Q: What is the target, and where is its site?

A: It is a retrotransposon gag domain-containing protein from Solanum, possibly just one domain of it. The site spans helices and adjoining loops. All structures and binding outcomes here are computed, not measured.

Q: The target sequence is: MNPPKFYGSKVEEDPNGFIEEVYKMLAIMGLSSIEKVELAAYQLKDVAQIWYEQWKDNILIGEGPIEWEAFKSAFLDRFFPRELREAKLGEFINLKQGSMSVKEYSLKFTLLSKYAPSLVANPRDLMNRFMVFAQ

My starting antibody Fv is: VH: EVQLVESGGGLVQPGGSLRLSCAASGFTFSSNRIHWVRQAPGKGLEWVASISRRSGKTYYADSVKGRFTISADTSKNTAYLQMNSLRAEDTAVYYCARISVEHAANFAFEYWGQGTLVTVSS VL: DIQMTQSPSSLSASVGDRVTITCRASQSIGYDLAWYQQKPGKAPKLLIYSASSLASGVPSRFSGSRSGTDFTLTISSLQPEDFATYYCQQTLPTYSSPWTFGQGTKVEIK

Backbone model:
């Protein structure tokens, strides 16, 4: 299993997918929050590597090591722009089954629901929205 | 409330020296990097130098390298720009600037001082 | 070094006009671009970061967009307080030329 790399300069990179895949791999290894950040940073190349080095140097004097949630938040704030998030949310809100099979629709619903956590945070709400969109 | 105040500008002869100060106040957290940006009369913006208070690393534009020295006093939340061997082309308003507190991962300059004028003339 | 080329260098417009200013990077910088507004005798004011994200307190008539290495600042309906000089800035530093600015675009009243 090879961890993904992130360059920060390529047109079709998926910042959210990078964060999710790296976290899953590092969680299987049983690493601490701090160790996860160190190994995730090793997967950053080019623009993303320069970004991380400069961002890390901005951390407050006397702060401890970087924890995963701080890294994730900063990374997504940098590389997952609001325009892209809003476009994916719009795609989710407008998602309809149409001619898709139940399997195709369910997969697409699941993938897009990541961009609307407030709409799908409750299992009951998730099921209700799936049924509405399956029309 | 973040405030940046520059001081130390003035009239100086070519070859002379001047030291600028940038005092910062009102931070909700201490920013570790301070920048100097200058603007010659009627011209655009030019980044000059920066210092990381965390690492002590310094960075300079090629136009000032070897002549200017940036430093910081962490206990006073103040940065300094020592300008030596001044030339006519160094005539400018000098601003200090810092990146966003809320969007620190995006290195745009959200906070600027009012600027201090340096005039290099005989 | 990354060069940031703005166009036009100046323009004249009337209140209510749609104004478009462009900035071209000499190489790919992704979304690492900011836009600033500067009025005479004042420090620059951040308008846009990450190419398209509005800074706090900036009116929604301002917007930013990217197409490859071409970046655009748009003012959808120009207001009297928008007559100023506008600068783009590459926001990911390199060791040799960090924080590169465009030369500026002056927006004047017609």
């Amino acid at each position: 299993m090879n961890p993904p790399k992130f360059y920060g300069s390529k047109v079709e990179e998926d910042p959210n997918g990078f964060i999710e895949e790296v976290y899953k791999m590092l969680a299987i290894m049983g690493l601490s929050s701090i160790e996860k950040v160190e190994l995730a940073a090793y997967q950053l190349k080019d623009v993303a590597q320069i970004w991380y080095e400069q961002w890390k140097d901005n951390i407050l004097i006397g702060e401890g090591p970087i924890e995963w949630e701080a890294f994730k938040s900063a990374f997504l704030d940098r590389f997952f722009p609001r325009e892209l998030r809003e476009a994916k949310l719009g795609e989710f809100i407008n998602l309809k089954q149409g001619s898709m099979s139940v399997k195709e629709y369910s997969l697409k619903f699941t993938l897009l629901s990541k961009y609307a956590p407030s709409l799908v945070a409750n299992p009951r709400d998730l099921m209700n929205r799936f049924m509405v969109f399956a029309q | 409330e973040v405030q940046l105040v520059e001081s130390g500008g003035g009239l100086v002869q070519p070859g002379g020296s001047l030291r600028l100060s940038c005092a910062a106040s009102g931070f909700t957290f201490s920013s570790n990097r301070i920048h100097w940006v200058r603007q010659a009369p009627g011209k655009g913006l030019e980044w000059v130098a920066s210092i990381s208070r965390r690492s002590g690393k310094t960075y300079y534009a090629d136009s000032v390298k070897g002549r200017f020295t940036i430093s910081a006093d962490t206990s006073k939340n103040t940065a300094y720009l020592q300008m030596n061997s001044l030339r006519a082309e160094d005539t400018a308003v000098y601003y200090c600037a810092r990146i966003s507190v809320e969007h620190a991962a995006n290195f745009a300059f959200e906070y600027w001082g009012q600027g201090t004028l340096v005039t290099v003339s005989s | 070094d990354i060069q940031m080329t703005q166009s036009p260098s100046s323009l004249s417009a009337s209140v209510g006009d749609r104004v478009t200013i462009t900035c071209r990077a000499s190489q790919s910088i992704g979304y690492d671009l900011a836009w600033y507004q500067q009025k005479p005798g004042k420090a620059p004011k951040l308008l846009i970061y990450s190419a398209s994200s509005l800074a706090s307190g900036v009116p929604s008539r301002f917007s930013g967009s990217r197409s490859g290495t071409d970046f655009t600042l748009t003012i959808s309906s120009l207001q009297p307080e928008d007559f100023a000089t506008y600068y783009c800035q590459q926001t990911l530093p390199t060791y040799s030329s960090p924080w590169t600015f465009g030369q500026g675009t002056k927006v004047e009243i017609k």

How does it sit?

A: I number sequentially along each chain and mark antibody residues VH or VL; unmarked residues are the target's. VH CDR-H3 lies against Trp51, Gln54, Trp55 and Asp77, while CDR-H1 and CDR-H2 meet Asp57 through Leu60. VL reaches Val47, Arg78 and Glu83.

Q: Does VH S31G + VL L92Y leave binding unchanged?

A: No, predicted binding goes up, and both mutations carry forward. VH Gly31 gives up a marginal touch on Leu60, and VL Tyr92 in CDR-L3 packs on Val47 as leucine did. Arg78 gains backbone hydrogen bonds from VH Ala105 and VL Thr91, plus packing from VH Phe107. That may outweigh the contacts lost at Gln54 and Asp57, though neither mutation can be credited alone.

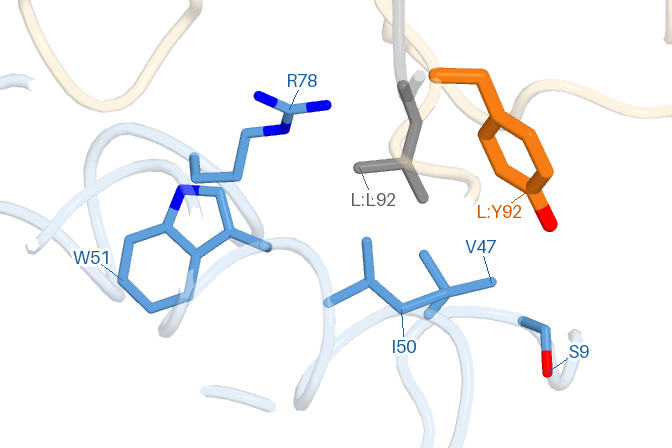
VL L92Y near Val47 and Arg78, with the old side chain gray, the new one orange and target residues blue. Throughout, dashed lines are the polar contacts of just the one model drawn; the description keeps to bonds found in a majority of the models.

Q: Is binding gained or reduced with VH R33S + F107L?

A: Sharply reduced, by prediction. In CDR-H1, VH Ser33 trades a salt bridge with Asp57 for a hydrogen bond to Asn58, and VH Ser52 also releases Asp57. VH Phe107 covered Trp51, Gln54, Trp55 and Arg78, whereas this leucine only grazes Gln54 and Asn58. Loosening both patches together is the likely cost.

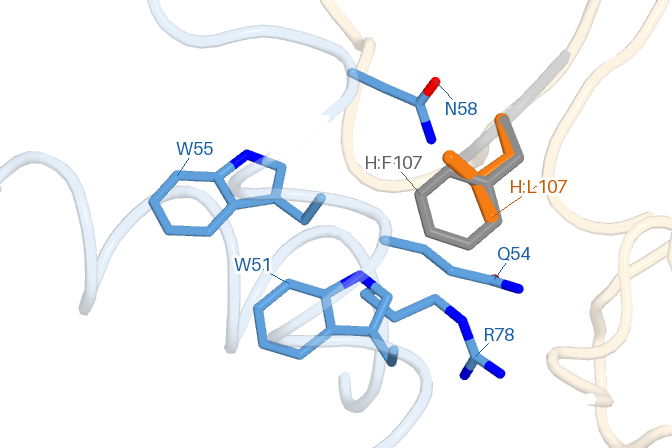
VH F107L near Trp51, Gln54, Trp55 and Arg78.

Q: Should I order VH S52K + A104Y? Does it bind better or worse than the best design so far?

A: Far worse, the prediction says. VH Ser52 in CDR-H2 hydrogen-bonded to Asp57, and VH Ala104 brushed Trp55. Both replacements are much larger, so crowding is plausible, but no reliable pose emerges to confirm it.

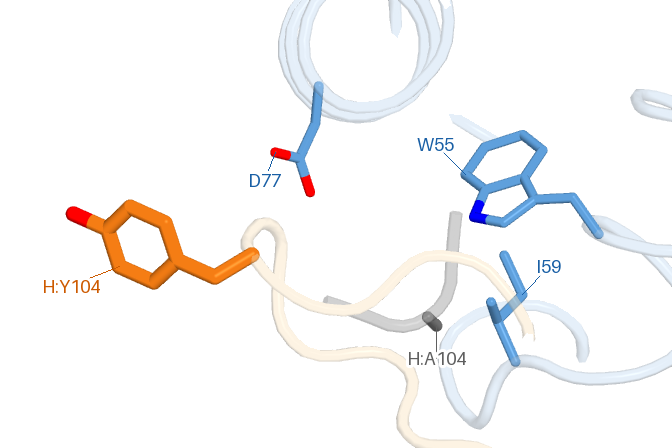
VH A104Y, laid onto the earlier design's pose, near Trp55, Ile59 and Asp77.

Q: Is VH F107L + VL P93M harmful or helpful to the complex?

A: Very harmful, as modelled. VH Leu107 keeps only Trp51 and Gln54. VL Pro93 nestled against Val47, Ile50, Trp51 and Arg78, but methionine reaches just Ile50. Hydrogen bonds to Asp57, Asp77 and Arg78 disappear, while others form at Gln54 and Asn58.

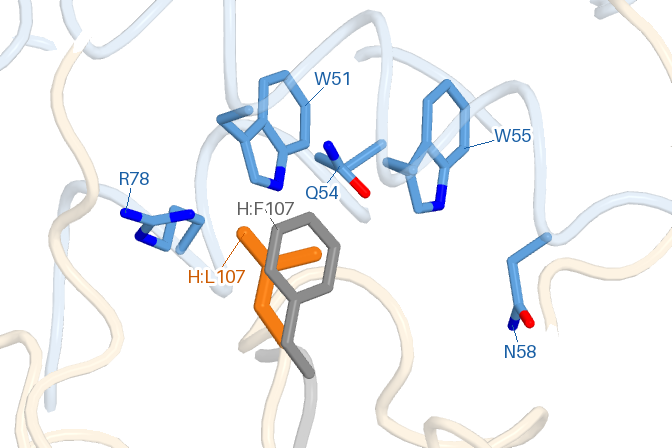
VH F107L beside Trp51, Gln54 and Trp55.

Q: Does VH F107W + VL Y31L leave binding as it is?

A: No, computed binding falls steeply, with no dependable pose. Tryptophan may be too bulky for the space VH Phe107 fills, or leucine may poorly replace the CDR-L1 tyrosine ring on Pro81 and Glu83.

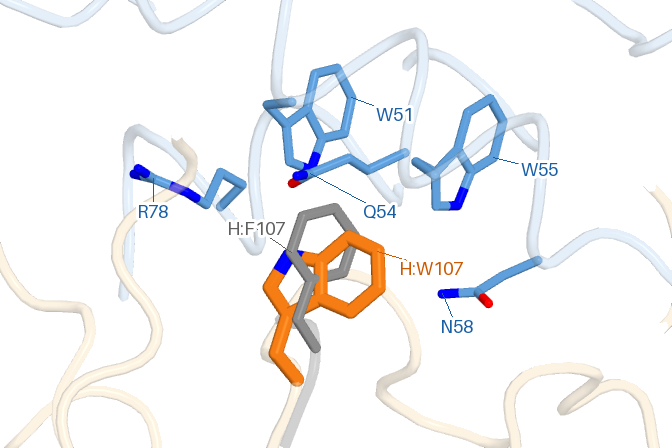
VH F107W near Trp51, Gln54, Trp55 and Arg78.

Q: Is binding gained or reduced with VH F29Y + F107L + VL W99Y?

A: Greatly reduced, in the model. VH Tyr29 packs on Leu60, which phenylalanine only skimmed, but VL Tyr99 loses a faint contact with Gln54, and VH Leu107 holds Gln54 alone. Hydrogen bonds to Asp57, Asp77 and Arg78 also go, so better packing at the edge apparently cannot offset a looser center.

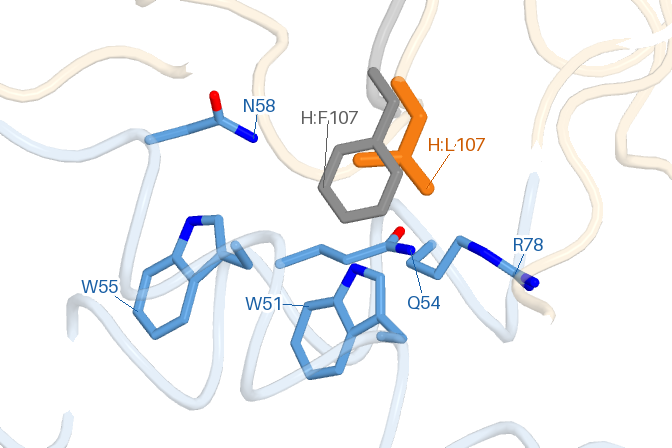
VH F107L near Trp51, Gln54 and Asn58.

Q: Would VL S50H + S52Y bind better or worse if I ordered it?

A: Neither; it is expected to be about the same, so it isn't kept. In CDR-L2, VL His50 packs on Arg78 and Pro81 and bonds to the Arg78 backbone, where serine made little contact. VL Tyr52 exchanges Arg82 and Glu83 for Leu84 and Ala87. Losses at Asp77, Arg78 and Pro81 from other residues may cancel the gains.

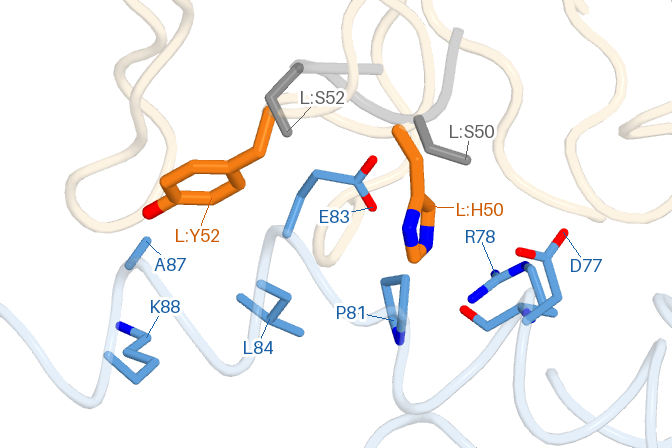
VL S50H + S52Y near Arg78, Pro81, Glu83 and Leu84.

Q: Is VH H103K + N106W harmful or helpful?

A: Harmful, by prediction. Both original residues hydrogen-bonded to Asp77. VH Lys103 finds no lasting partner despite its favorable charge. VH Trp106 bonds to the Asp77 backbone instead and spreads onto Arg78 and Pro81, while VH Ala105 loses its Trp51 packing and Arg78 bond. The large ring may displace the loop.

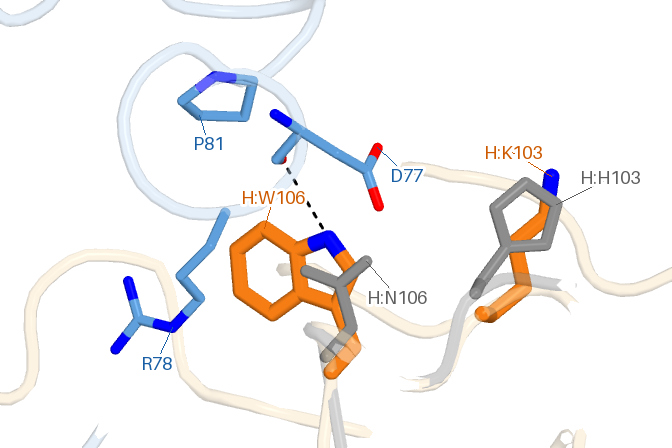
VH H103K + N106W near Asp77, Arg78 and Pro81.

Q: Does VH R33I + VL Y31W leave binding unchanged?

A: Yes, predicted binding is about level, and the pair is set aside. VH Ile33 forfeits the Asp57 salt bridge but packs on Asn58, and both it and VH Asn32 gain hydrogen bonds there. VL Trp31 adds Leu84 to the tyrosine's Pro81 and Glu83 contacts. The salt bridge seems replaceable when other contacts compensate.

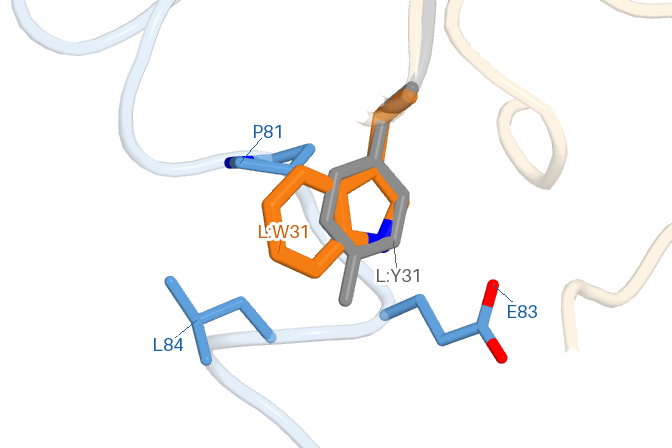
VL Y31W near Pro81, Glu83 and Leu84.

Q: Is binding gained or reduced with VH N106H + F107L + VL P93L?

A: Gained, as computed, so all three join the best design so far. VH His106, like asparagine, both hydrogen-bonds to Asp77 and packs on it. VH Leu107 keeps just Trp51 and Gln54, and VL Leu93 just Ile50. Hydrogen bonds form from VH Arg33 to Gln54, VL Ser52 to Glu83 and the VL Tyr92 backbone to Arg78, while VH His103 and VH Ala105 lose contacts.

The packing resembles that of VH F107L + VL P93M, so it doesn't explain the opposite outcome. Leucine at VH 107 seems to depend on its companions.

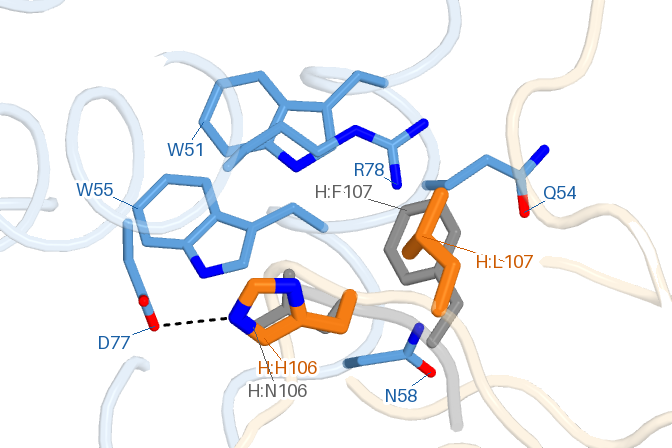
VH N106H + F107L near Trp51, Gln54, Asp77 and Arg78.

Q: I'm considering ordering VH F27T + R98K + VL S53I. Better or worse?

A: Neither; modelled binding hardly moves, and none is retained. VH 27 stays clear of the target, VH Lys98 drops a slight touch on Asn58, and VL Ile53 skims Glu83. New polar contacts from VH Lys57 and VH Tyr59 to Glu53 bring no evident benefit.

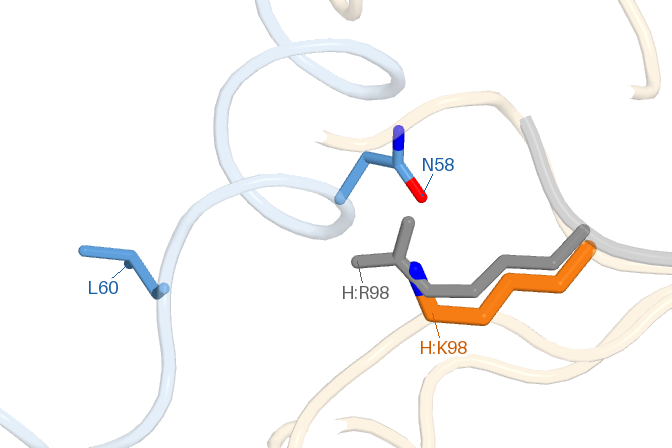
VH R98K near Asn58 and Leu60.

Q: Is VH S30K + S55P + VL S53E harmful or helpful?

A: Harmful, the model suggests. Two previously idle positions make contact: VH Lys30 grazes Ile61, and VL Glu53 forms a salt bridge with Arg82. However, VH Pro55 leaves Asp57, VH Ser52 loses its bond there, and VH Arg33 releases both Gln54 and Asp57. Proline may distort CDR-H2 and undo this polar network.

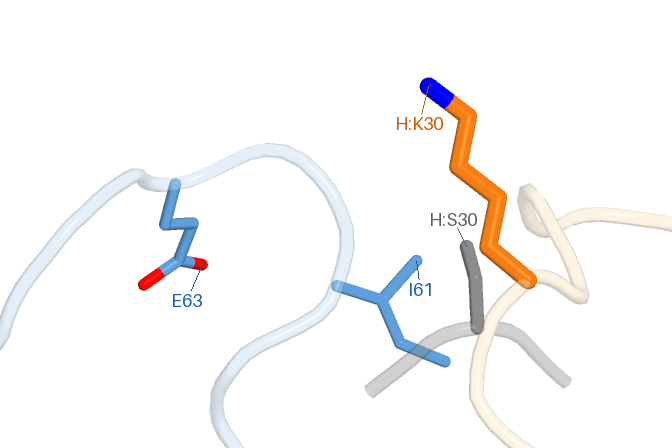
VH S30K near Ile61 and Glu63.

Q: Does VH L107S + VL S50M leave binding unchanged?

A: No, predicted binding plunges, and no trustworthy pose is found. Small, polar serine probably cannot replace leucine against Trp51 and Gln54, although methionine at VL 50, beside Pro81, could contribute.

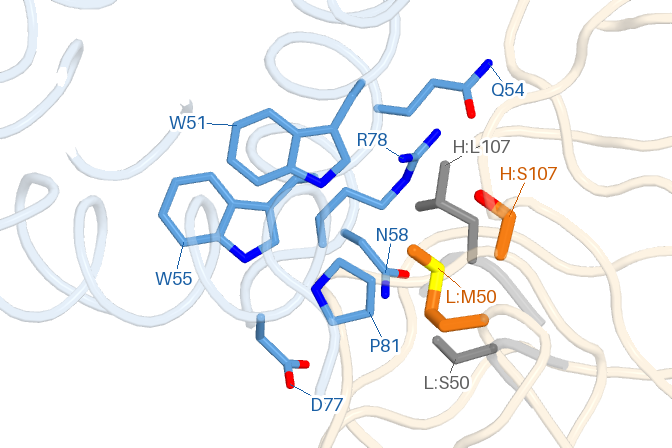
VH L107S + VL S50M near Trp51, Gln54 and Pro81.

Q: Is binding gained or reduced with VH R98T + VL Y92V?

A: Heavily reduced, by prediction. VL Tyr92 packed on Val47 and bonded to Arg78 through its backbone, while VH Arg98 only brushed Asn58. Valine may be too short, or threonine may unsettle the base of CDR-H3; without a credible pose, the cause stays open.

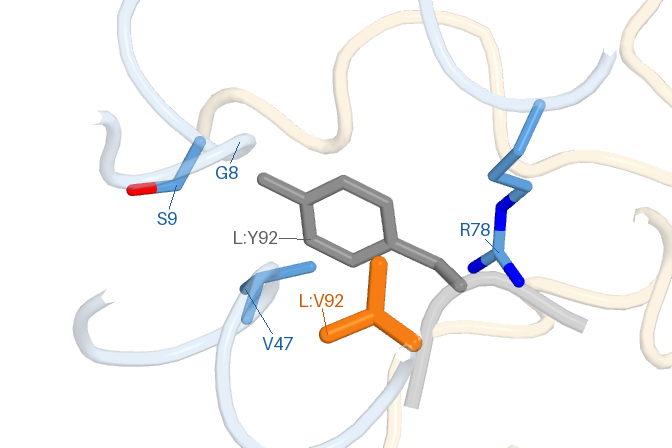
VL Y92V near Ser9, Val47 and Arg78.

Q: Is VH S55K + R98Q + VL S52T better or worse to order?

A: Worse; expected binding drops. VH 55, formerly just touching Asp57, now puts a positive charge near Lys56, probably causing repulsion. VH Gln98 leaves Asn58, VL Thr52 packs on Glu83 without serine's hydrogen bond, and VL Leu93 loses Ile50. New VH Asn32 contacts with Asp57 don't appear to compensate.

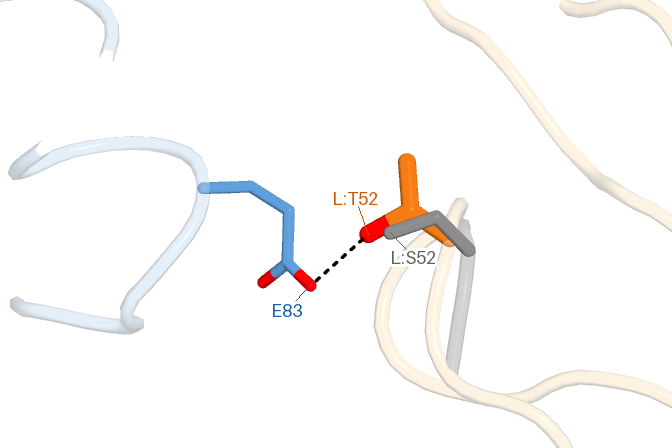
VL S52T beside Glu83.

Q: Which design is best overall?

A: The one carrying VH S31G + N106H + F107L + VL L92Y + P93L. It is predicted to bind far better than the start, with moderate confidence in its interface.

Its sequence is: VH: EVQLVESGGGLVQPGGSLRLSCAASGFTFSGNRIHWVRQAPGKGLEWVASISRRSGKTYYADSVKGRFTISADTSKNTAYLQMNSLRAEDTAVYYCARISVEHAAHLAFEYWGQGTLVTVSS VL: DIQMTQSPSSLSASVGDRVTITCRASQSIGYDLAWYQQKPGKAPKLLIYSASSLASGVPSRFSGSRSGTDFTLTISSLQPEDFATYYCQQTYLTYSSPWTFGQGTKVEIK

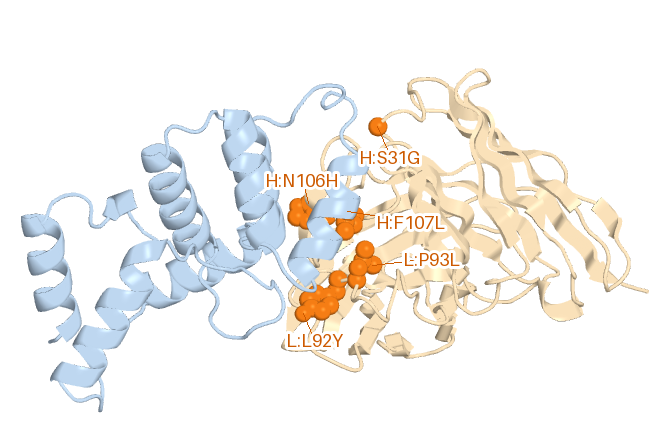
The whole final complex, with the target pale blue, the binder pale orange and side chains that differ from the start as orange spheres.

Q: What does this target want from a binder?

A: The predictions favor a hydrophobic center: phenylalanine at VH 107 against Trp51 and Gln54, or leucine when accompanied by VH His106 and VL Leu93, with VL Tyr92 on Val47. Around it, they favor a modestly sized hydrogen-bond donor at VH 106 for Asp77, VH Arg33 and VH Ser52 for Asp57, and VL Asp32 with the CDR-L3 backbone for Arg78. An aromatic VL 31 suits Pro81, Glu83 and Leu84.

They disfavor designs with serine or tryptophan at VH 107, tryptophan at VH 106, bulk at VH 52 and 104, proline or lysine at VH 55, or valine at VL 92. Each is tested only alongside other mutations, so these warnings apply most firmly to the combinations.